Side-chain swaps in a minibinder against ferredoxin

The target was ferredoxin, with the sequence: MTYVVTDNCIACKYTDCVEVCPVDCFYEGENMLVIHPDECIDCGVCEPECPADAIRPDTEPDMEKWVEFNRKYSEAWPVIITKKDQLPDAEERDGEQGKLEKYFSEAPGEGG

The starting minibinder was: EELRRRAIRTRKERILVYLRDENGNIVGIIDHTKERIIFIDEEKYRRRILEIHEELRGRPVEVQ

This is the structural model for those sequences.
Amino acid sequence: MTYVVTDNCIACKYTDCVEVCPVDCFYEGENMLVIHPDECIDCGVCEPECPADAIRPDTEPDMEKWVEFNRKYSEAWPVIITKKDQLPDAEERDGEQGKLEKYFSEAPGEGG
Amino acid sequence: EELRRRAIRTRKERILVYLRDENGNIVGIIDHTKERIIFIDEEKYRRRILEIHEELRGRPVEVQ
């Protein structure tokens, strides 16, 4: 049982969720965050903190692809433990459809 | 046996109280603002977490 980051985080990266995670299981890509599903303790404190509503429990329908997406990139990207400024176009991109195809970057973030 | 407590205030103005055992493992989380326990790691901690929740209910909590 875990929470996962979905595609609405792409190009927003608000990072409010990082501040409240008690186990530091968020990992930073260039333009989104992911949760390591095996490190998450299923506490749910991060979900209401995300302005983009990008964080969902894995029990919602059709979340299995997101669990594996989060696992893949959490193993590739550096851990993030400090809230950072959102990306410059976050509010423009928040809610936009098709961001996974249009904007997703596999590049790691800086972490930290 | 005694749980260590640390409270934070989020940017959404939630006060969360994190409860850890002597090894630093998270065992409970209380949403103080909504007066709810939102996480209990193991049943053996339930009574102690409930006691802390009732101790804190309705009172200001010092945040870090």

All structures and changes in binding described here were predicted by computation, and none was confirmed by measurement.

In the first round, with the starting design as the parent, Ile8→Glu lowered predicted affinity for the target. Ile8, on the binder's first strand, had rested against the target's helical Val20, and with glutamate there the binder could not be placed reliably. The swap probably spoiled a hydrophobic fit while bringing a negative charge toward an already acidic protein.

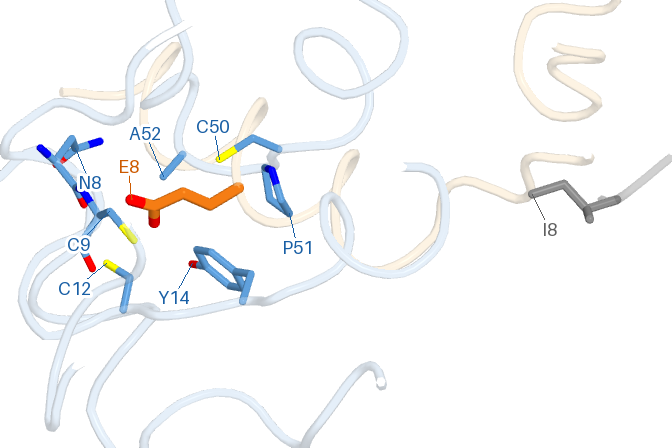
Ile8→Glu overlaid on the parent's pose, with the old side chain in gray, the new one in orange, and target residues, including Cys9, Tyr14 and Pro51, in blue. In every panel, a dashed line is a polar contact in that particular model; the description keeps to bonds found in a majority of the models.

With Lys12→Asn in place, the binder was predicted to hold the target much more loosely. In the parent, this loop lysine lay against the target's Glu49 and donated a hydrogen bond to the backbone of its Pro48. The variant had no well-defined binding mode. Asparagine can donate hydrogen bonds too, but it is shorter and uncharged, so it may have lacked the reach and the attraction that lysine offered.

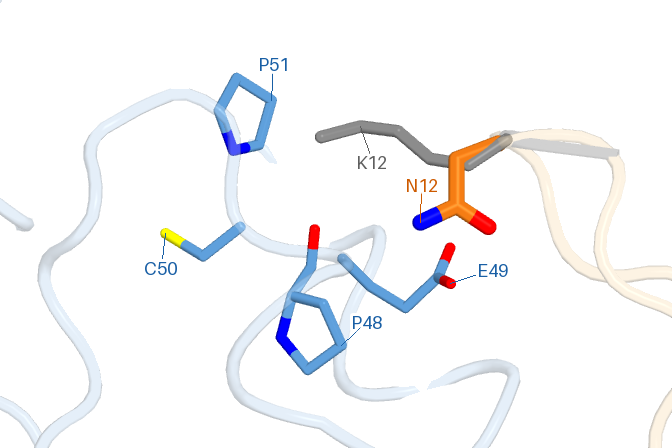
Lys12→Asn superimposed on the parent's pose, beside target residues Pro48, Glu49, Cys50 and Pro51.

Arg11→Leu, in the same loop, was a large predicted regression from the parent. Arg11 had leaned on the target's Lys83, putting like charges close together, and one might have expected a neutral residue to help. Instead, the modelled complex became uncertain. The contact with Lys83 did not explain why the arginine mattered so much.

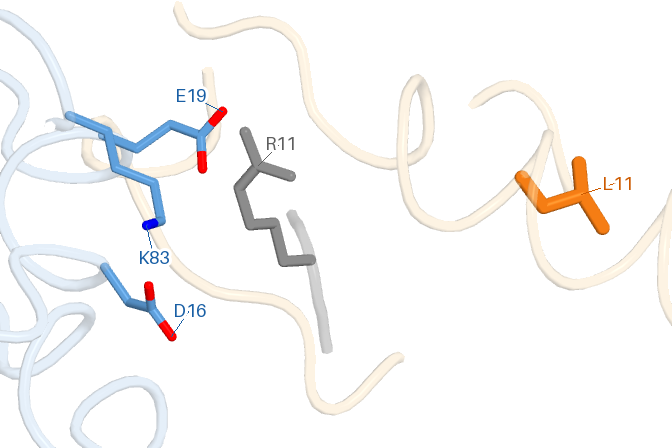
Arg11→Leu laid onto the parent's pose, with the target's Asp16, Glu19 and Lys83.

Relative to the parent, Ile38→Phe made the design a poorer binder in the predictions. Ile38 sat on the fourth strand and touched Val45 in a target loop, whereas the variant settled into no convincing position. Both side chains are hydrophobic, so shape was the likelier problem: a broad, flat ring may not have fitted where a compact, branched group did.

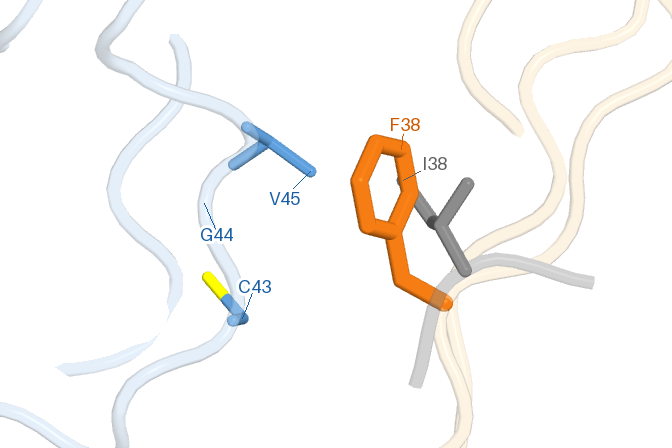
Ile38→Phe next to target residues Cys43, Gly44 and Val45.

For Ile29→Ala, the predicted outcome was a loss of affinity. From the binder's third strand, Ile29 had covered the target's Cys43 and Val45. No dependable complex emerged with alanine, whose methyl group was presumably too small to span that nonpolar patch.

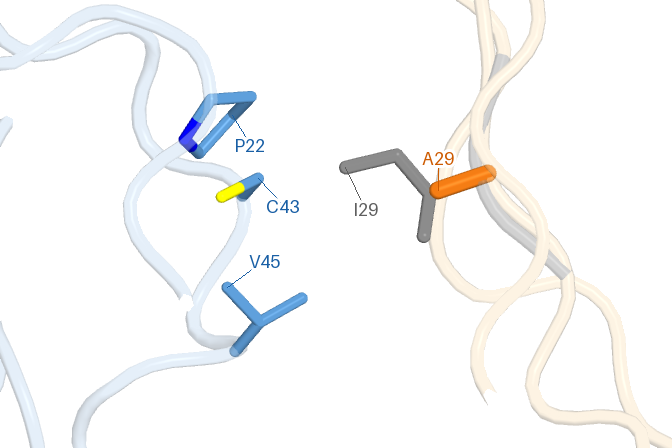
Ile29→Ala set on the parent's pose, with the target's Pro22, Cys43 and Val45.

The Leu16→Glu variant showed greatly reduced computed binding. Leu16, on the second strand, had shared the target's Val20 with the binder's Ile8, and after the swap the binder's placement was unresolved. A carboxylate is costly to pull out of water, and a valine offers it nothing in return, which plausibly accounted for the loss. The starting design remained the parent.

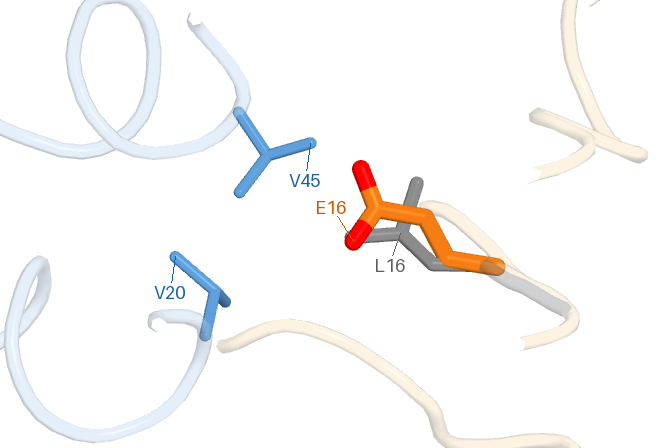
Leu16→Glu overlaid on the parent's pose, near target residues Val20 and Val45.

With the parent as the baseline, Phe39→Trp raised predicted affinity. Phe39, on the fourth strand, had lain against the target's Ile41 and Cys43. Tryptophan kept those contacts and added a hydrogen bond to the backbone of Ile41, although the binder's neighboring Ile38 lost touch with the target's Val45. An indole ring combines an aromatic face with an NH donor that phenylalanine lacks, and that seemed to suit a loop presenting both nonpolar side chains and an available backbone carbonyl. The swap was kept, and the Trp39 design became the parent.

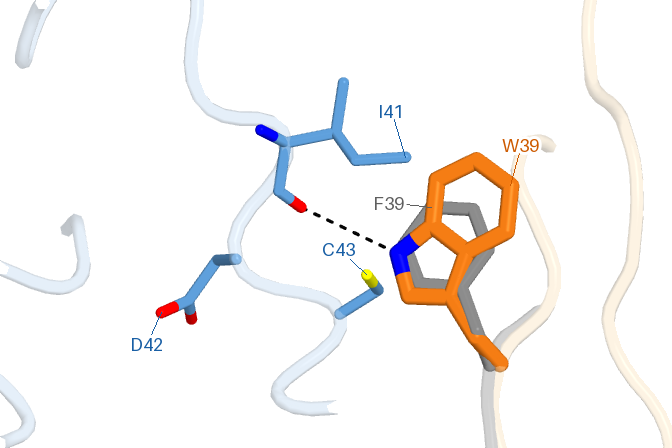
Phe39→Trp beside the target's Ile41, Asp42 and Cys43.

Once Ile8→Leu was introduced into this parent, the binder was expected to bind far more loosely. Isoleucine had met the target's Val20, but leucine gave no trustworthy arrangement of the two proteins. These residues are the same size and similarly hydrophobic, differing in where they branch. Isoleucine branches next to the backbone, which favors a strand and may have placed its carbons where Val20 could best meet them.

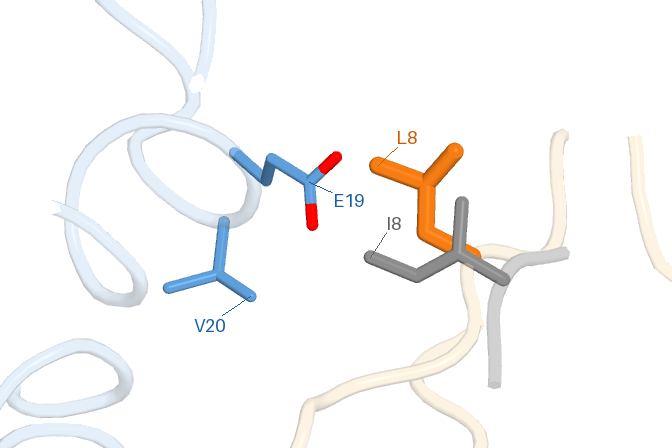
Ile8→Leu with target residues Glu19 and Val20.

Arg14→Pro came out as a severe regression in predicted binding. Reaching from the second strand, Arg14 had formed a salt bridge with the target's Glu49 and a hydrogen bond to the backbone of its Val45. The variant could not be positioned with any certainty. Proline can make neither interaction, and because it lacks a backbone NH it may also have disturbed the binder's sheet.

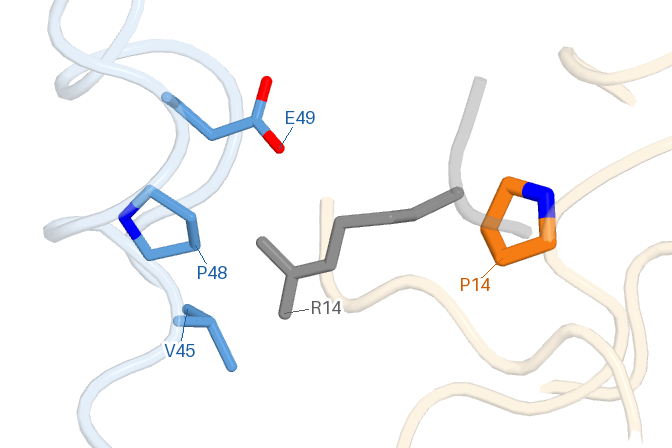
Arg14→Pro superimposed on the parent's pose, with the target's Val45, Pro48 and Glu49.

Compared with the parent, Ile26→Leu gave a poorer predicted binder. Leucine in this binder loop still touched the target's Pro22, as isoleucine had, and the differences appeared elsewhere. The binder's Leu16 picked up contact with the target's Val20, and its Ile38 with the target's Cys43, but Trp39 lost both its hydrogen bond and its packing at the target's Ile41 and Cys43. The altered shape may have shifted the binder at the tryptophan's expense, and the swap was not carried forward.

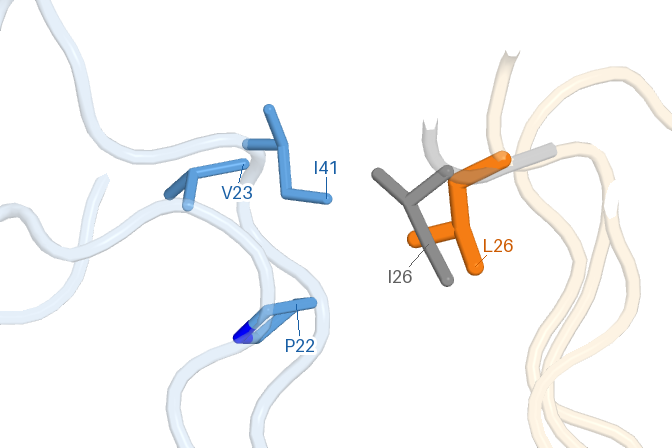
Ile26→Leu near target residues Pro22, Val23 and Ile41.

The predicted result of Ile40→Leu was a large gain of affinity. Neither residue at this fourth-strand position made lasting contact with the target. Elsewhere, however, the binder's Arg14 now lay against the target's Glu49, its Ile29 reached the target's Pro22, and its Ile38 recovered the target's Val45. The effect therefore looked indirect, perhaps a change in the binder's own packing that seated the interface side chains better, though the contacts did not establish a mechanism. The design carrying both Trp39 and Leu40 became the parent.

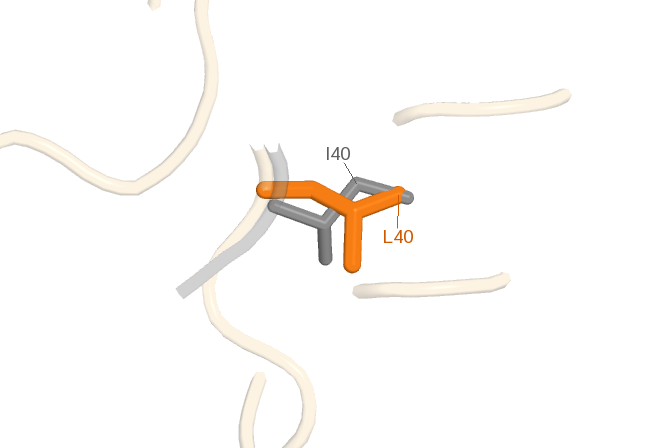
Ile40→Leu, with no target residue near enough to be drawn.

Against that parent, the Arg14→Glu variant showed sharply reduced modelled binding. The arginine had been resting along the target's Pro48 and Glu49 while keeping its salt bridge to Glu49 and its hydrogen bond to the Val45 backbone. Glutamate left the binding mode undetermined. Its side chain could not supply that hydrogen bond, and its reversed charge would be expected to repel Glu49.

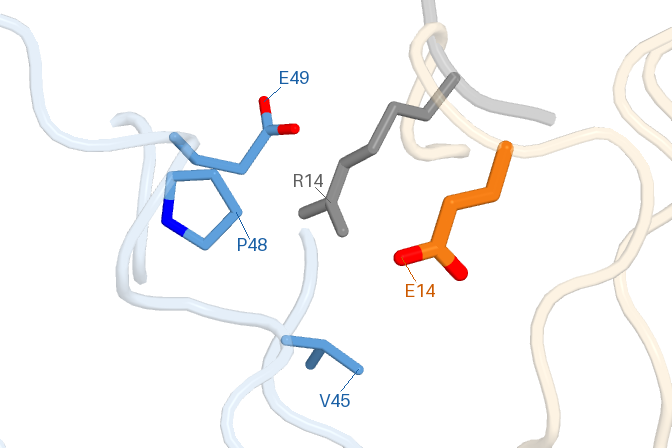
Arg14→Glu laid onto the parent's pose, beside target residues Val45, Pro48 and Glu49.

Taking the parent as the baseline, Ile8→Val lowered predicted affinity by a wide margin. Valine no longer held the contact with the target's Val20. The binder's Arg14 also stopped packing against the target's Pro48 and Glu49, and its Ile38 came away from the target's Val45. Valine branches as isoleucine does but is one carbon smaller, so branching alone was evidently not enough. Together with the glutamate and leucine rounds, this suggested a need for isoleucine's particular length and shape.

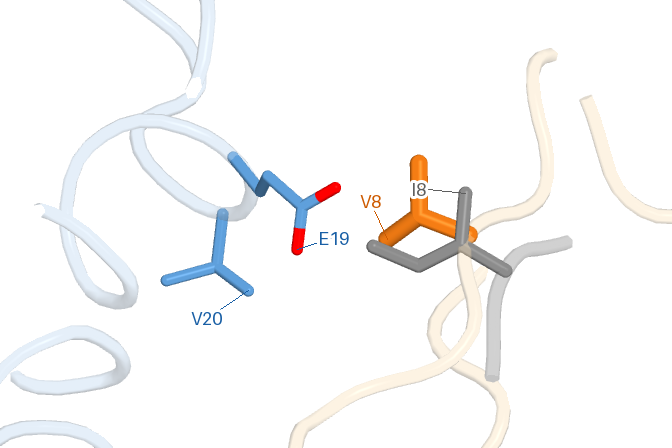
Ile8→Val next to the target's Glu19 and Val20.

With Arg11→Lys, the binder was computed to bind more loosely. In this parent, Arg11 formed a salt bridge with the target's Glu19 as well as lying against its Lys83. Lysine stayed beside Lys83 but did not make the bridge, leaving the like-charge pairing without that compensation. Arginine's longer reach and broad guanidinium group probably made the difference. Leucine could not have formed such a bridge either, although none was seen in the starting design where it was tried.

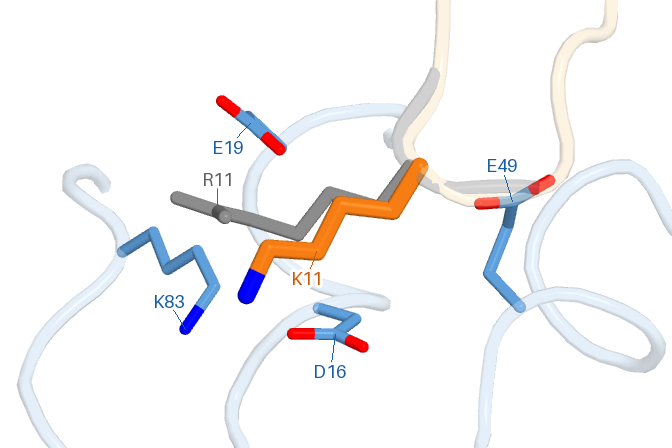
Arg11→Lys among target residues Asp16, Glu19, Glu49 and Lys83.

Trp39→Phe was a large step back from the parent in predicted binding. The swap restored the original residue while leaving Leu40 in place. Tryptophan had covered the target's Ile41 and Cys43 and hydrogen-bonded to the Ile41 backbone, and without it no reliable complex was found. Leu40 thus did not make the tryptophan dispensable, though the round could not separate the value of the indole NH from that of the larger ring.

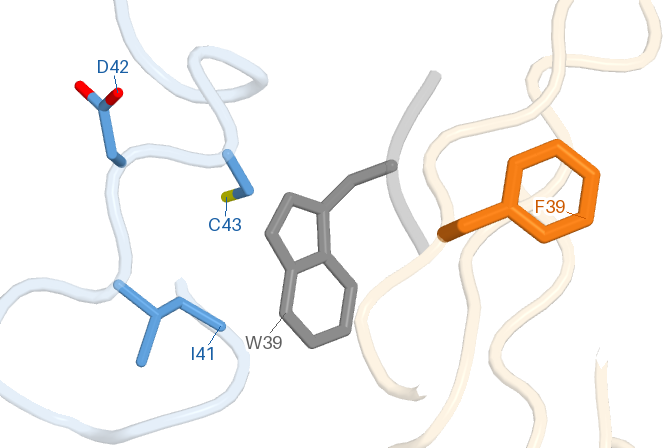
Trp39→Phe with the target's Ile41, Asp42 and Cys43.

Relative to the parent, Arg14→Lys made for a much poorer predicted binder. Although the positive charge was preserved, the arginine's hold on the target's Val45, Pro48 and Glu49 gave way to an ill-defined complex. With proline and glutamate also unfavorable, the simplest reading was that the site needed arginine itself. Its flat guanidinium can donate hydrogen bonds to a carboxylate and a backbone carbonyl at once, over a span that lysine's single amine would struggle to cover.

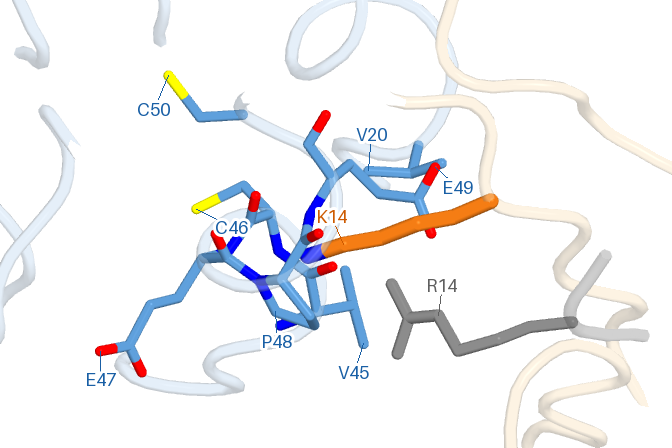
Arg14→Lys overlaid on the parent's pose, with target residues including Val20, Val45, Pro48 and Glu49.

For Leu16→Met, the prediction was a large loss of affinity. In this parent Leu16 only grazed the target's Val45, yet the methionine variant had no clear position on the target. So faint a contact did not explain the result. Since glutamate had also fared badly here, the leucine may have been supporting neighboring binder side chains in a way that neither replacement could.

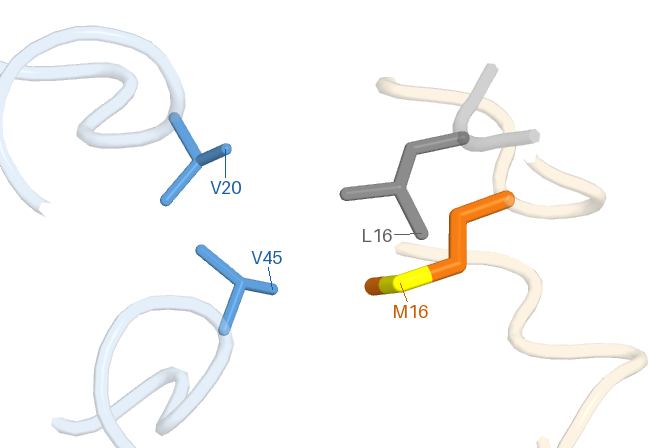
Leu16→Met set on the parent's pose, near the target's Val20 and Val45.

The Lys12→Ile variant showed much weaker predicted binding, and the parent was retained. By this stage Lys12 lay against the target's Glu49 without its earlier backbone hydrogen bond, and isoleucine yielded no credible docked structure. As with asparagine, a shorter neutral side chain did not substitute, which suggested that a long, flexible, positive residue suited this acidic edge of the target.

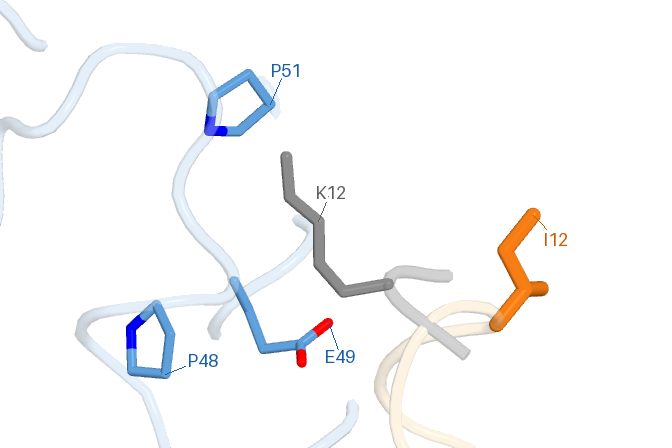
Lys12→Ile superimposed on the parent's pose, with target residues Pro48, Glu49 and Pro51.

The best design of the run was Phe39→Trp/Ile40→Leu, which had a confidently modelled interface and was predicted to bind far better than the starting design. Its sequence was: EELRRRAIRTRKERILVYLRDENGNIVGIIDHTKERIIWLDEEKYRRRILEIHEELRGRPVEVQ

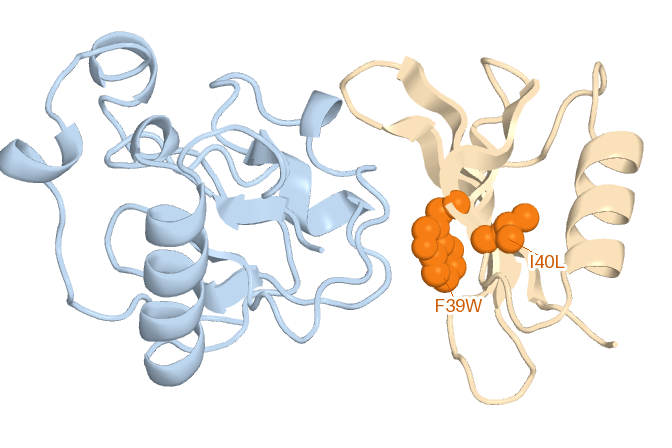
The whole final complex, with ferredoxin in pale blue, the binder in pale orange, and the side chains changed by Phe39→Trp/Ile40→Leu as orange spheres.

Against this surface of ferredoxin, the predictions favored closely fitted hydrophobic side chains combined with hydrogen bonds to the target's backbone. They preferred isoleucine at binder position 8 against the target's Val20, at 26 against its Pro22, at 29 across its Pro22, Cys43 and Val45, and at 38 against its Val45. At 39 they favored tryptophan, which both covered the target's Ile41 loop and donated a hydrogen bond to it. Leucine was preferred at 16 and 40, despite little or no direct contact. The binder's Thr10 hydrogen-bonded to the target's Glu49, and its Tyr18 and Arg20 to the target's backbone at Val20 and Pro22 respectively, but these positions were never varied, so their importance was untested.

Near the target's acidic residues, the predictions favored long, positive side chains on the binder: arginine at 14 to join the target's Glu49 and Val45 backbone, arginine at 11 to reach its Glu19, and lysine at 12 alongside its Glu49. They disfavored glutamate at binder positions 8, 14 and 16, proline at 14, neutral replacements at 11 and 12, and a smaller residue at 29 or a bulkier one at 38. They also argued against assuming that similar residues are interchangeable, since lysine for arginine, and leucine or valine for an interface isoleucine, reduced predicted binding wherever they were tried.